The target was the double-stranded RNA-binding (DRBM) domain of Dehalococcoides mccartyi ribonuclease 3: DYKSRLQELIQAQLQLTPRYRITNFSGPEHNRLFIAEVYAEDRVFAEGSGRSKKEAETNAAKVALQQFEN

The starting binder was a nanobody, numbered here sequentially along its chain: QVQLQESGGGLVQAGGSLRLSCAASGSISGIDDVDWDRQAPGKQRELVATISSENYPLYADSVKGRFTISRDNAKNTVYLQMNSLKPEDTAVYYCNADKEDESFDFDDYWGQGTQVTVSS

Modelled complex:
């Protein structure tokens, strides 16, 4: 949901499509921490963390949305 | 549907090298991430390395500088080059592919695993 909302907003305002990448991970399977960035071209919009890659990306999108919806 | 097959495992002495392959039955050009995980007897499975569709690799601290993940979309294959192997690297190694659909859900594809045994 956050990823879809962010995509609509960034495409409308910047004519770009956001992309995601995992920049770090650590810990054992049940206690892993992933860090994700959301970016387009050379601009990083935000980062987020989570216990899965999907959660980290969703949280990065959430943080980015807060920057654009203000 | 994508099916994954790992190969290249075996018995090697400490300090040696192995190259694992993860061959896909379908195109991997549309797959976002390909991972190598490992699981030693009595331990939890751990992520070892991941590579994105744009060839951006990331490694667990325990293997940085020794392992290299690479991706050849033309051959539908992902590799794990393992150098300076240690007995602690002994495990079954699995490849896993993640594909995000348009609703941002992931489809996970797993191989059956290949055994790596590093003797001291």
């Amino acid at each position: 949901d956050y990823k879809s909302r962010l995509q609509e907003l960034i495409q409308a305002q910047l004519q770009l499509t956001p992309r995601y990448r995992i920049t770090n991970f650590s810990g054992p399977e049940h206690n892993r921490l992933f860090i994700a960035e959301v970016y387009a071209e050379d601009r990083v919009f935000a980062e987020g963390s989570g216990r899965s890659k999907k959660e980290a990306e969703t949280n990065a999108a959430k943080v980015a949305l807060q920057q654009f919806e203000n | 549907q994508v099916q994954l097959q790992e190969s290249g495992g075996g018995l090697v002495q400490a300090g040696g090298s192995l190259r694992l392959s993860c061959a896909a039955s379908g195109s991997i050009s549309g797959i976002d991430d390909v991972d190598w995980d490992r699981q030693a007897p009595g331990k939890q499975r751990e992520l070892v390395a991941t590579i994105s569709s744009e060839n951006y690799p990331l490694y667990a601290d325990s293997v940085k500088g020794r392992f290299t993940i690479s991706r050849d979309n033309a051959k539908n294959t992902v590799y794990l080059q393992m150098n300076s192997l240690k007995p602690e690297d002994t495990a079954v190694y699995y490849c896993n592919a993640d594909k995000e659909d348009e609703s941002f859900d992931f489809d996970d594809y797993w191989g059956q695993g290949t055994q790596v045994t590093v003797s001291s």

The site spanned a target strand from Arg19 to Phe25, nearby Phe34 and Tyr39, a loop bearing His30 and Arg32, and helical Lys3, Lys53, Lys54 and Glu57. The nanobody initially met the lysines with acidic CDR1 and CDR3 residues, and the strand with CDR2 and framework residues. All structures and binding outcomes here were computed, and none came from an assay.

## Candidate 1: Y56V+Y59R

In CDR2, Tyr56 grazed target Arg21 and Ile22, and Tyr59 grazed target Phe25. Replacing both was predicted to be damaging, so the starting design remained the incumbent. The binder could not be placed reliably, leaving the cause unclear.

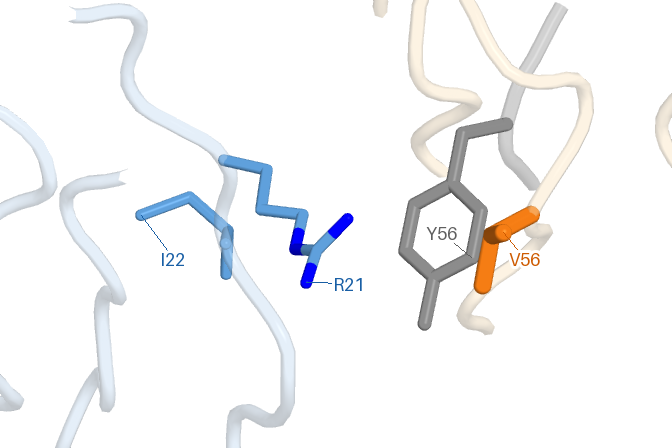
Y56V beside target Arg21 and Ile22, with the old side chain gray, the new one orange and target residues blue. In every panel, a dashed line is a polar contact in that particular model; the discussion ignores those that don't recur across predictions.

## Candidate 2: L58R+D98E

CDR2's Leu58 lay along target residues Ile22 to Phe25, while CDR3's Asp98 scarcely reached target Lys53. The pair was predicted to be advantageous and was kept. Arg58 hydrogen-bonded to the target's Thr23 backbone, and the longer Glu98 formed a salt bridge with Lys53. Either contact could have helped.

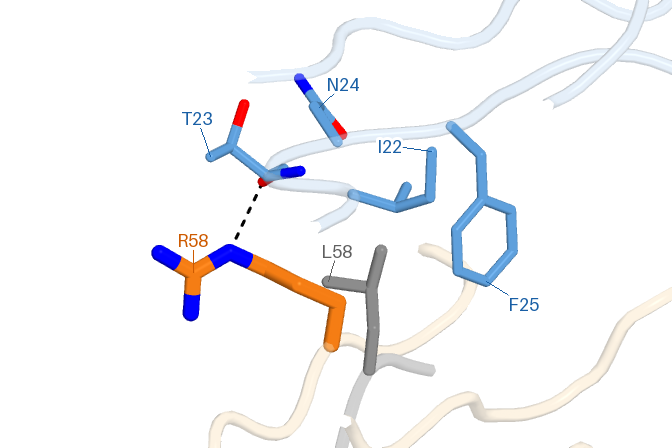
L58R with target residues Ile22 to Phe25.

## Candidate 3: Y59N

Binder Tyr59 had only marginal contact with target Phe25. Asparagine was predicted to be advantageous and joined the incumbent. It touched Phe25 just as lightly, so the contacts did not explain the gain.

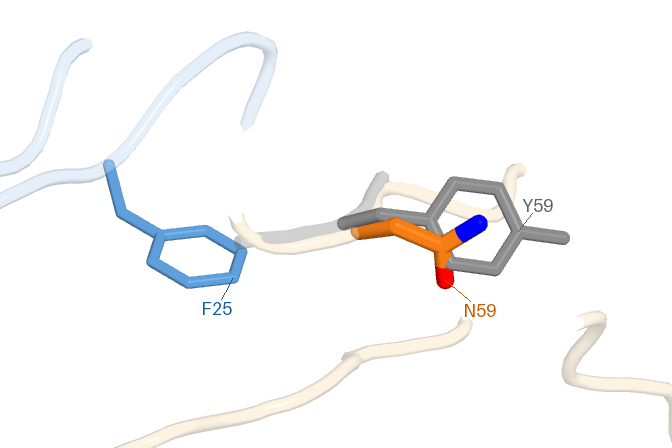
Y59N near target Phe25.

## Candidate 4: D33L+T50Q

Target Lys53 had a salt bridge with CDR1's Asp33 and a hydrogen bond with CDR2's Thr50, which also rested against target Phe25. These swaps were predicted to be severely damaging and were dropped. No reliable pose emerged. Lost polar contacts or crowding by glutamine might have been responsible.

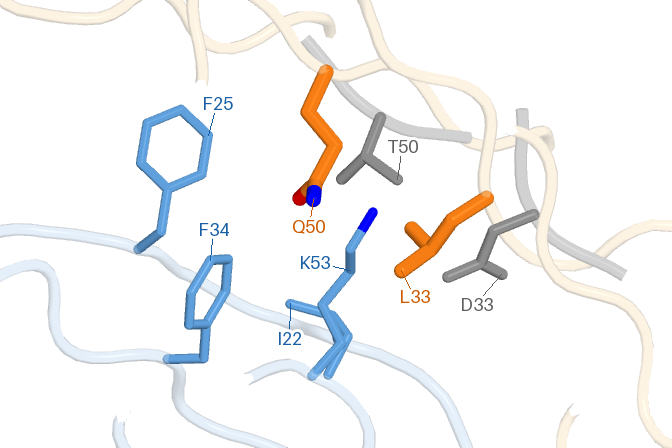
D33L+T50Q among target Ile22, Phe25, Phe34 and Lys53.

## Candidate 5: E98K+F104Y

In CDR3, Glu98 paired with target Lys53, and Phe104 leaned on target Lys3 and Ser4. Predicted to be tolerated, the combination left the incumbent in place. Lys98 put like charges together at Lys53, while Tyr104 hydrogen-bonded to target Gln7. Either the effects cancelled or neither mattered much.

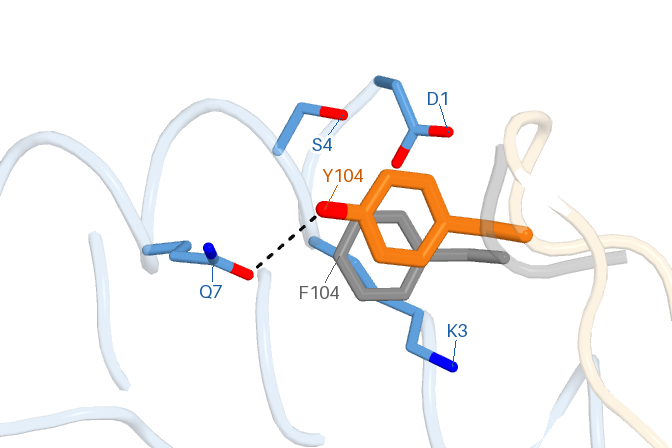
F104Y with target Lys3, Ser4 and Gln7.

## Candidate 6: Y56L+N59S

Binder Tyr56 now rested on target Arg21 and Thr23, and Asn59 brushed target Phe25. The prediction was that this pair was severely damaging, and it was discarded. No dependable pose was found. Leucine may have been a poor substitute for a flat ring, though serine could also have contributed.

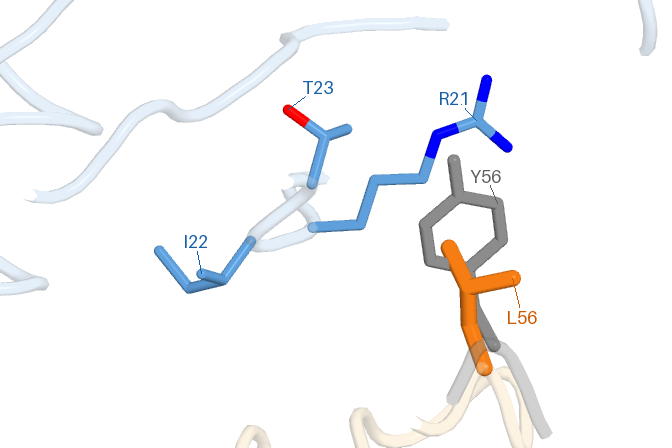
Y56L beside target Arg21, Ile22 and Thr23.

## Candidate 7: R58E+E98Y

Binder Arg58 bonded to the target's Thr23 backbone, and Glu98 to target Lys53. Exchanging both was predicted to be damaging, so the incumbent stood. Glu58 still lay on the strand but lacked the hydrogen bond, and Tyr98 merely grazed target Lys54. Since candidate 5 had tolerated losing the salt bridge, position 58 was the likelier cause.

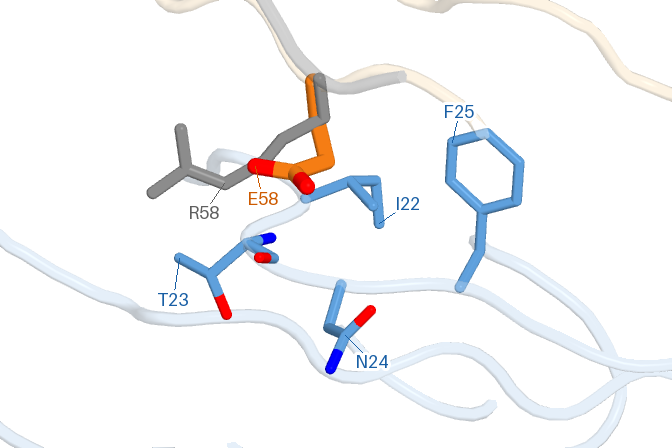
R58E along target residues Ile22 to Phe25.

## Candidate 8: N59R+F104Y

Binder Asn59 skimmed target Phe25, while Phe104 contacted target Lys3 and Ser4. Together the swaps were predicted to be damaging, and neither was kept. Tyr104 again bonded to target Gln7, and Arg59 hardly engaged Phe25. Arg59 had now appeared in two unfavorable pairs, but no contact explained why.

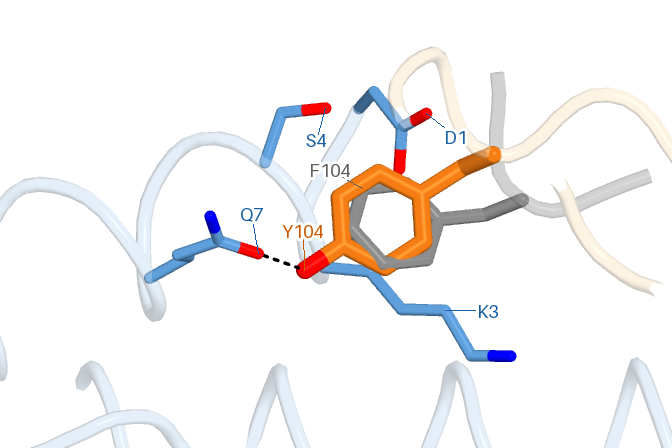
F104Y near target Asp1, Lys3, Ser4 and Gln7.

## Candidate 9: E54P+D105N

CDR2's Glu54 formed a salt bridge with target Arg19 and a hydrogen bond with target Tyr39; CDR3's Asp105 had no steady partner at this stage. The candidate was predicted to be tolerated but was not adopted. Proline gave up both bonds, while binder Ser52 gained one to the target's Ile22 backbone, perhaps compensating.

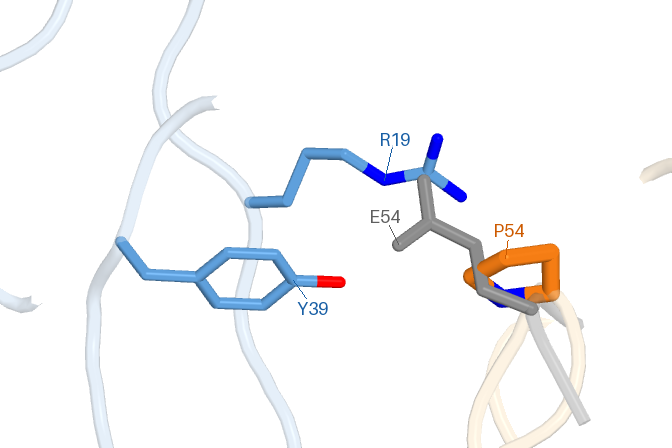
E54P with target Arg19 and Tyr39.

## Candidate 10: Y56N

The ring of binder Tyr56 lay against target Arg21 and Thr23. On its own, asparagine was predicted to be severely damaging, and tyrosine stayed. The complex had no reliable pose, suggesting that a small polar amide could not replace the ring's broad packing surface.

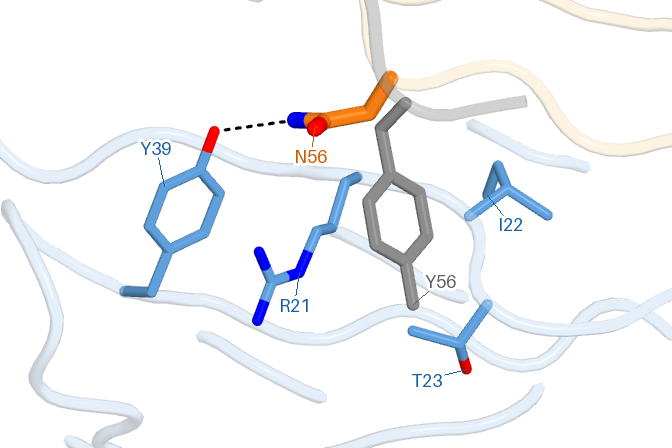
Y56N among target Arg21, Ile22, Thr23 and Tyr39.

## Candidate 11: D33Y+Y56F

Binder Asp33 paired with target Lys53, and Tyr56 covered target Arg21 and Thr23. This candidate, predicted to be advantageous, became the incumbent. Tyr33 traded the salt bridge for packing against target Arg21, Ile22, Lys53 and Glu57, plus a hydrogen bond to Glu57. Phe56 preserved the ring's contacts without a hydroxyl. Tyr33 seemed the likelier contributor, although the swaps were not separated.

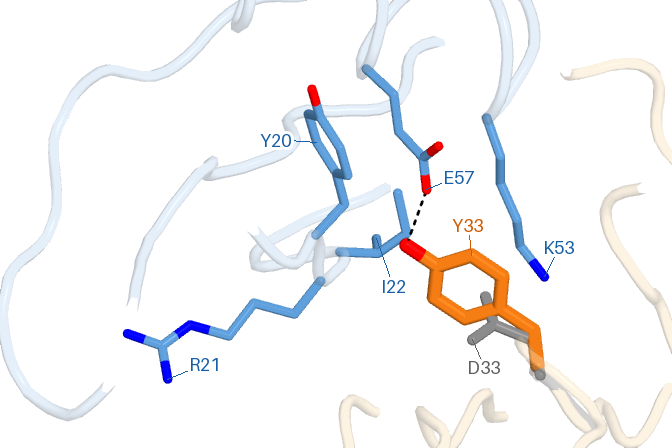
D33Y with target Arg21, Ile22, Lys53 and Glu57.

## Candidate 12: F104G

Binder Phe104 sat against target Lys3 and Ser4. Removing its side chain was predicted to be advantageous, and glycine was carried forward. Gly104 only brushed target Lys54. Contacts did not account for the gain, though glycine may have let CDR3 settle more comfortably.

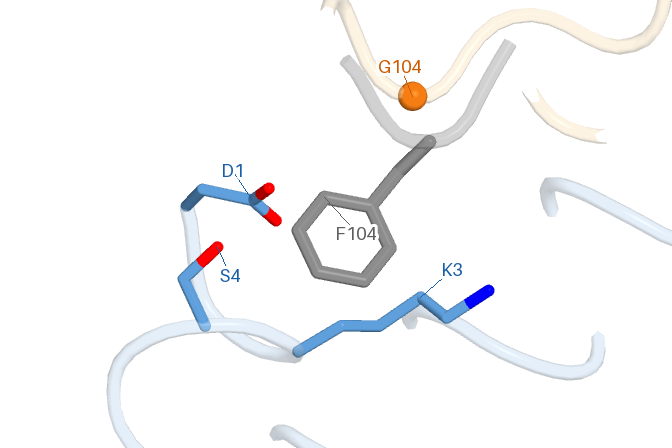
F104G beside target Asp1, Lys3 and Ser4.

## Candidate 13: V34L+E54D

CDR1's Val34 had no steady target contact, and binder Glu54 paired with target Arg19. The swaps were predicted to be tolerated, without displacing the incumbent. Leu34 also stayed out of contact, while Asp54 bonded to target Arg21 and Tyr39, apparently exchanging one arginine partner for another.

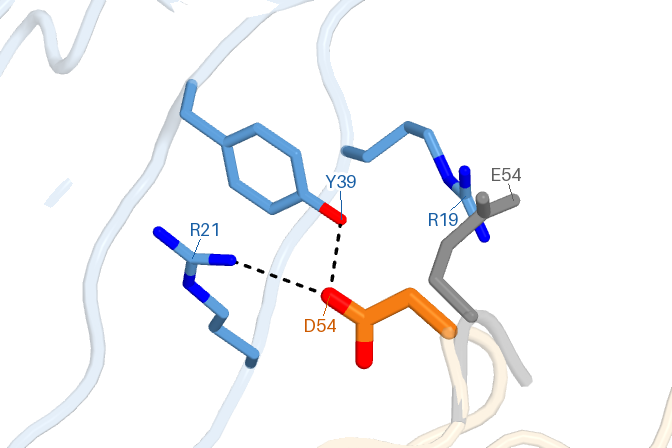
E54D near target Arg19, Arg21 and Tyr39.

## Candidate 14: S52N+E54D

CDR2's Ser52 lightly touched target Tyr20 and Arg21, while Glu54 held target Arg19. Both swaps entered the incumbent, as the pair was predicted to be advantageous. Asn52 lay against Arg21 and hydrogen-bonded to the target's Tyr20 backbone and Tyr39. Asp54 bonded to Arg19 and Tyr39, and binder Ser53 also reached Arg19. Because E54D had brought no gain alongside V34L, Asn52 probably helped, alone or through this network.

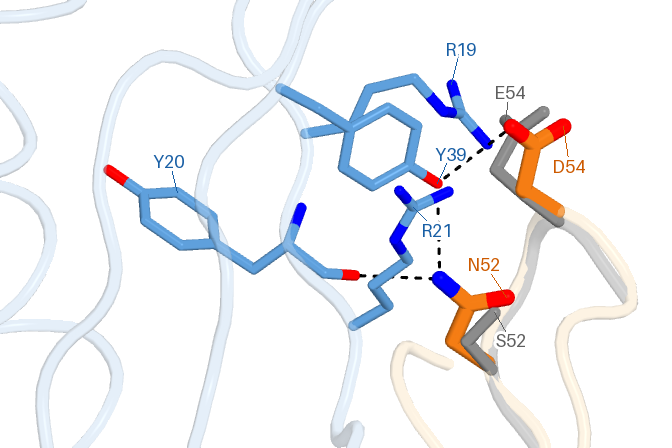
S52N+E54D with target Arg19, Tyr20, Arg21 and Tyr39.

## Candidate 15: E98A

Binder Glu98 lay against target Lys53 in a salt bridge. Alanine was predicted to be tolerated, though the incumbent retained glutamate. Ala98 made no steady contact, so the bridge appeared dispensable, perhaps because binder Asp35 and Thr50 already served Lys53. This pointed to Arg58 as the likelier benefit in candidate 2.

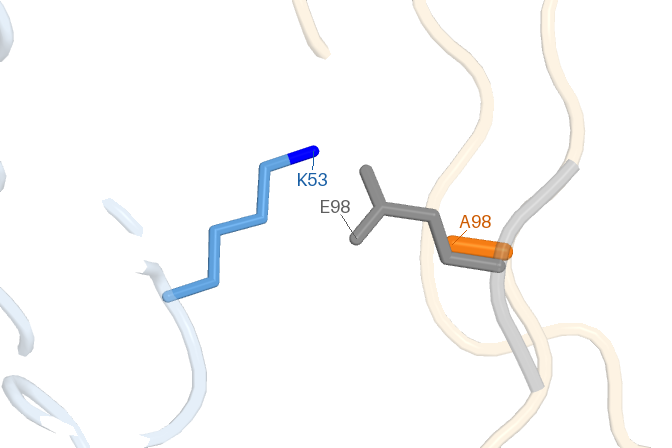
E98A beside target Lys53.

## Candidate 16: T50G

Binder Thr50 nestled against target Ile22 and Phe25 and hydrogen-bonded to Lys53. Glycine here was predicted to be damaging and was rejected. Those contacts vanished, and new framework contacts with target Glu29 and Arg32 did not make up the loss. Threonine probably suited this mixed surface by offering both a methyl and a hydroxyl.

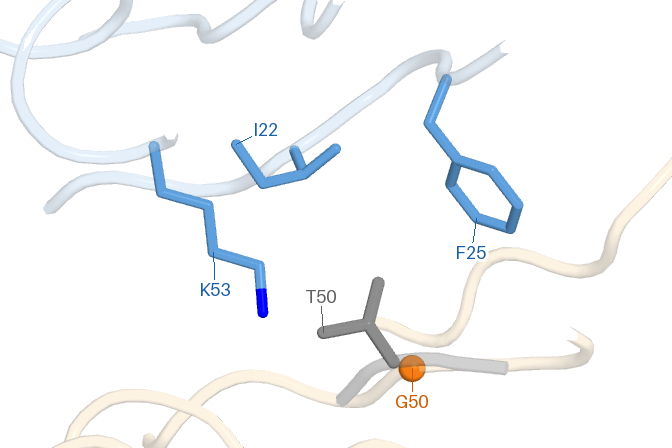
T50G among target Ile22, Phe25 and Lys53.

## Candidate 17: Y33A+F106K

Binder Tyr33 contacted target Ile22, Lys53 and Glu57, and CDR3's Phe106 also pressed against Lys53. Replacing both rings was predicted to be severely damaging, so both stayed. Ala33 scarcely reached Lys53, and Lys106 sat near target Lys3. Lost packing and charge repulsion were plausible causes, in unknown proportions.

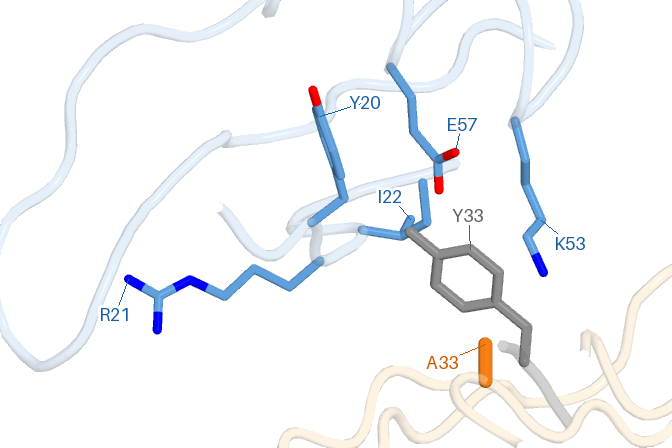
Y33A with target Arg21, Ile22, Lys53 and Glu57.

## The resulting design

Candidate 14 was the best overall, with predicted binding far better than the start. It carried D33Y+S52N+E54D+Y56F+L58R+Y59N+D98E+F104G.

Its sequence was: QVQLQESGGGLVQAGGSLRLSCAASGSISGIDYVDWDRQAPGKQRELVATINSDNFPRNADSVKGRFTISRDNAKNTVYLQMNSLKPEDTAVYYCNAEKEDESGDFDDYWGQGTQVTVSS

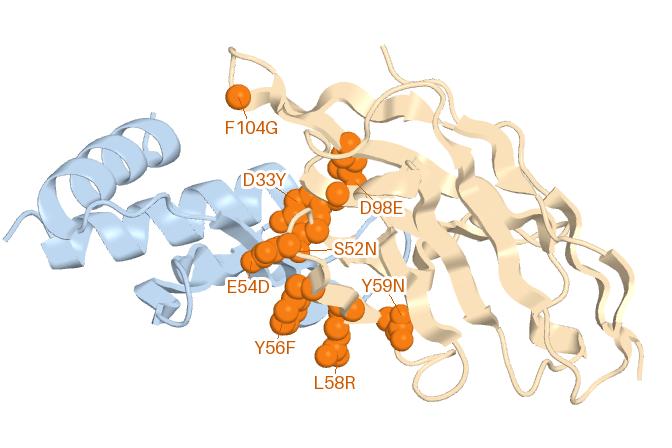
The final complex, with the target pale blue, the binder pale orange and side chains differing from the start as orange spheres.

## What the predictions favored

Around target Lys53, the predictions favored packing combined with polar contacts, supplied by binder Tyr33, Thr50 and Phe106 alongside the never-varied Asp35. Along the target strand, they favored an aromatic ring at binder position 56, short polar Asn52 and acidic Asp54, and an Arg58 able to reach the backbone. Framework Leu47 and Ala60 covered target Phe25 but went untested.

The salt bridge at binder position 98 appeared optional, and Asn59 and Gly104 were preferred to the original rings despite making little contact. The predictions disfavored nonaromatic residues at 56 and glycine at 50. On evidence from paired swaps only, they also argued against binder Leu33, Ala33, Gln50, Glu58, Arg59 and Lys106.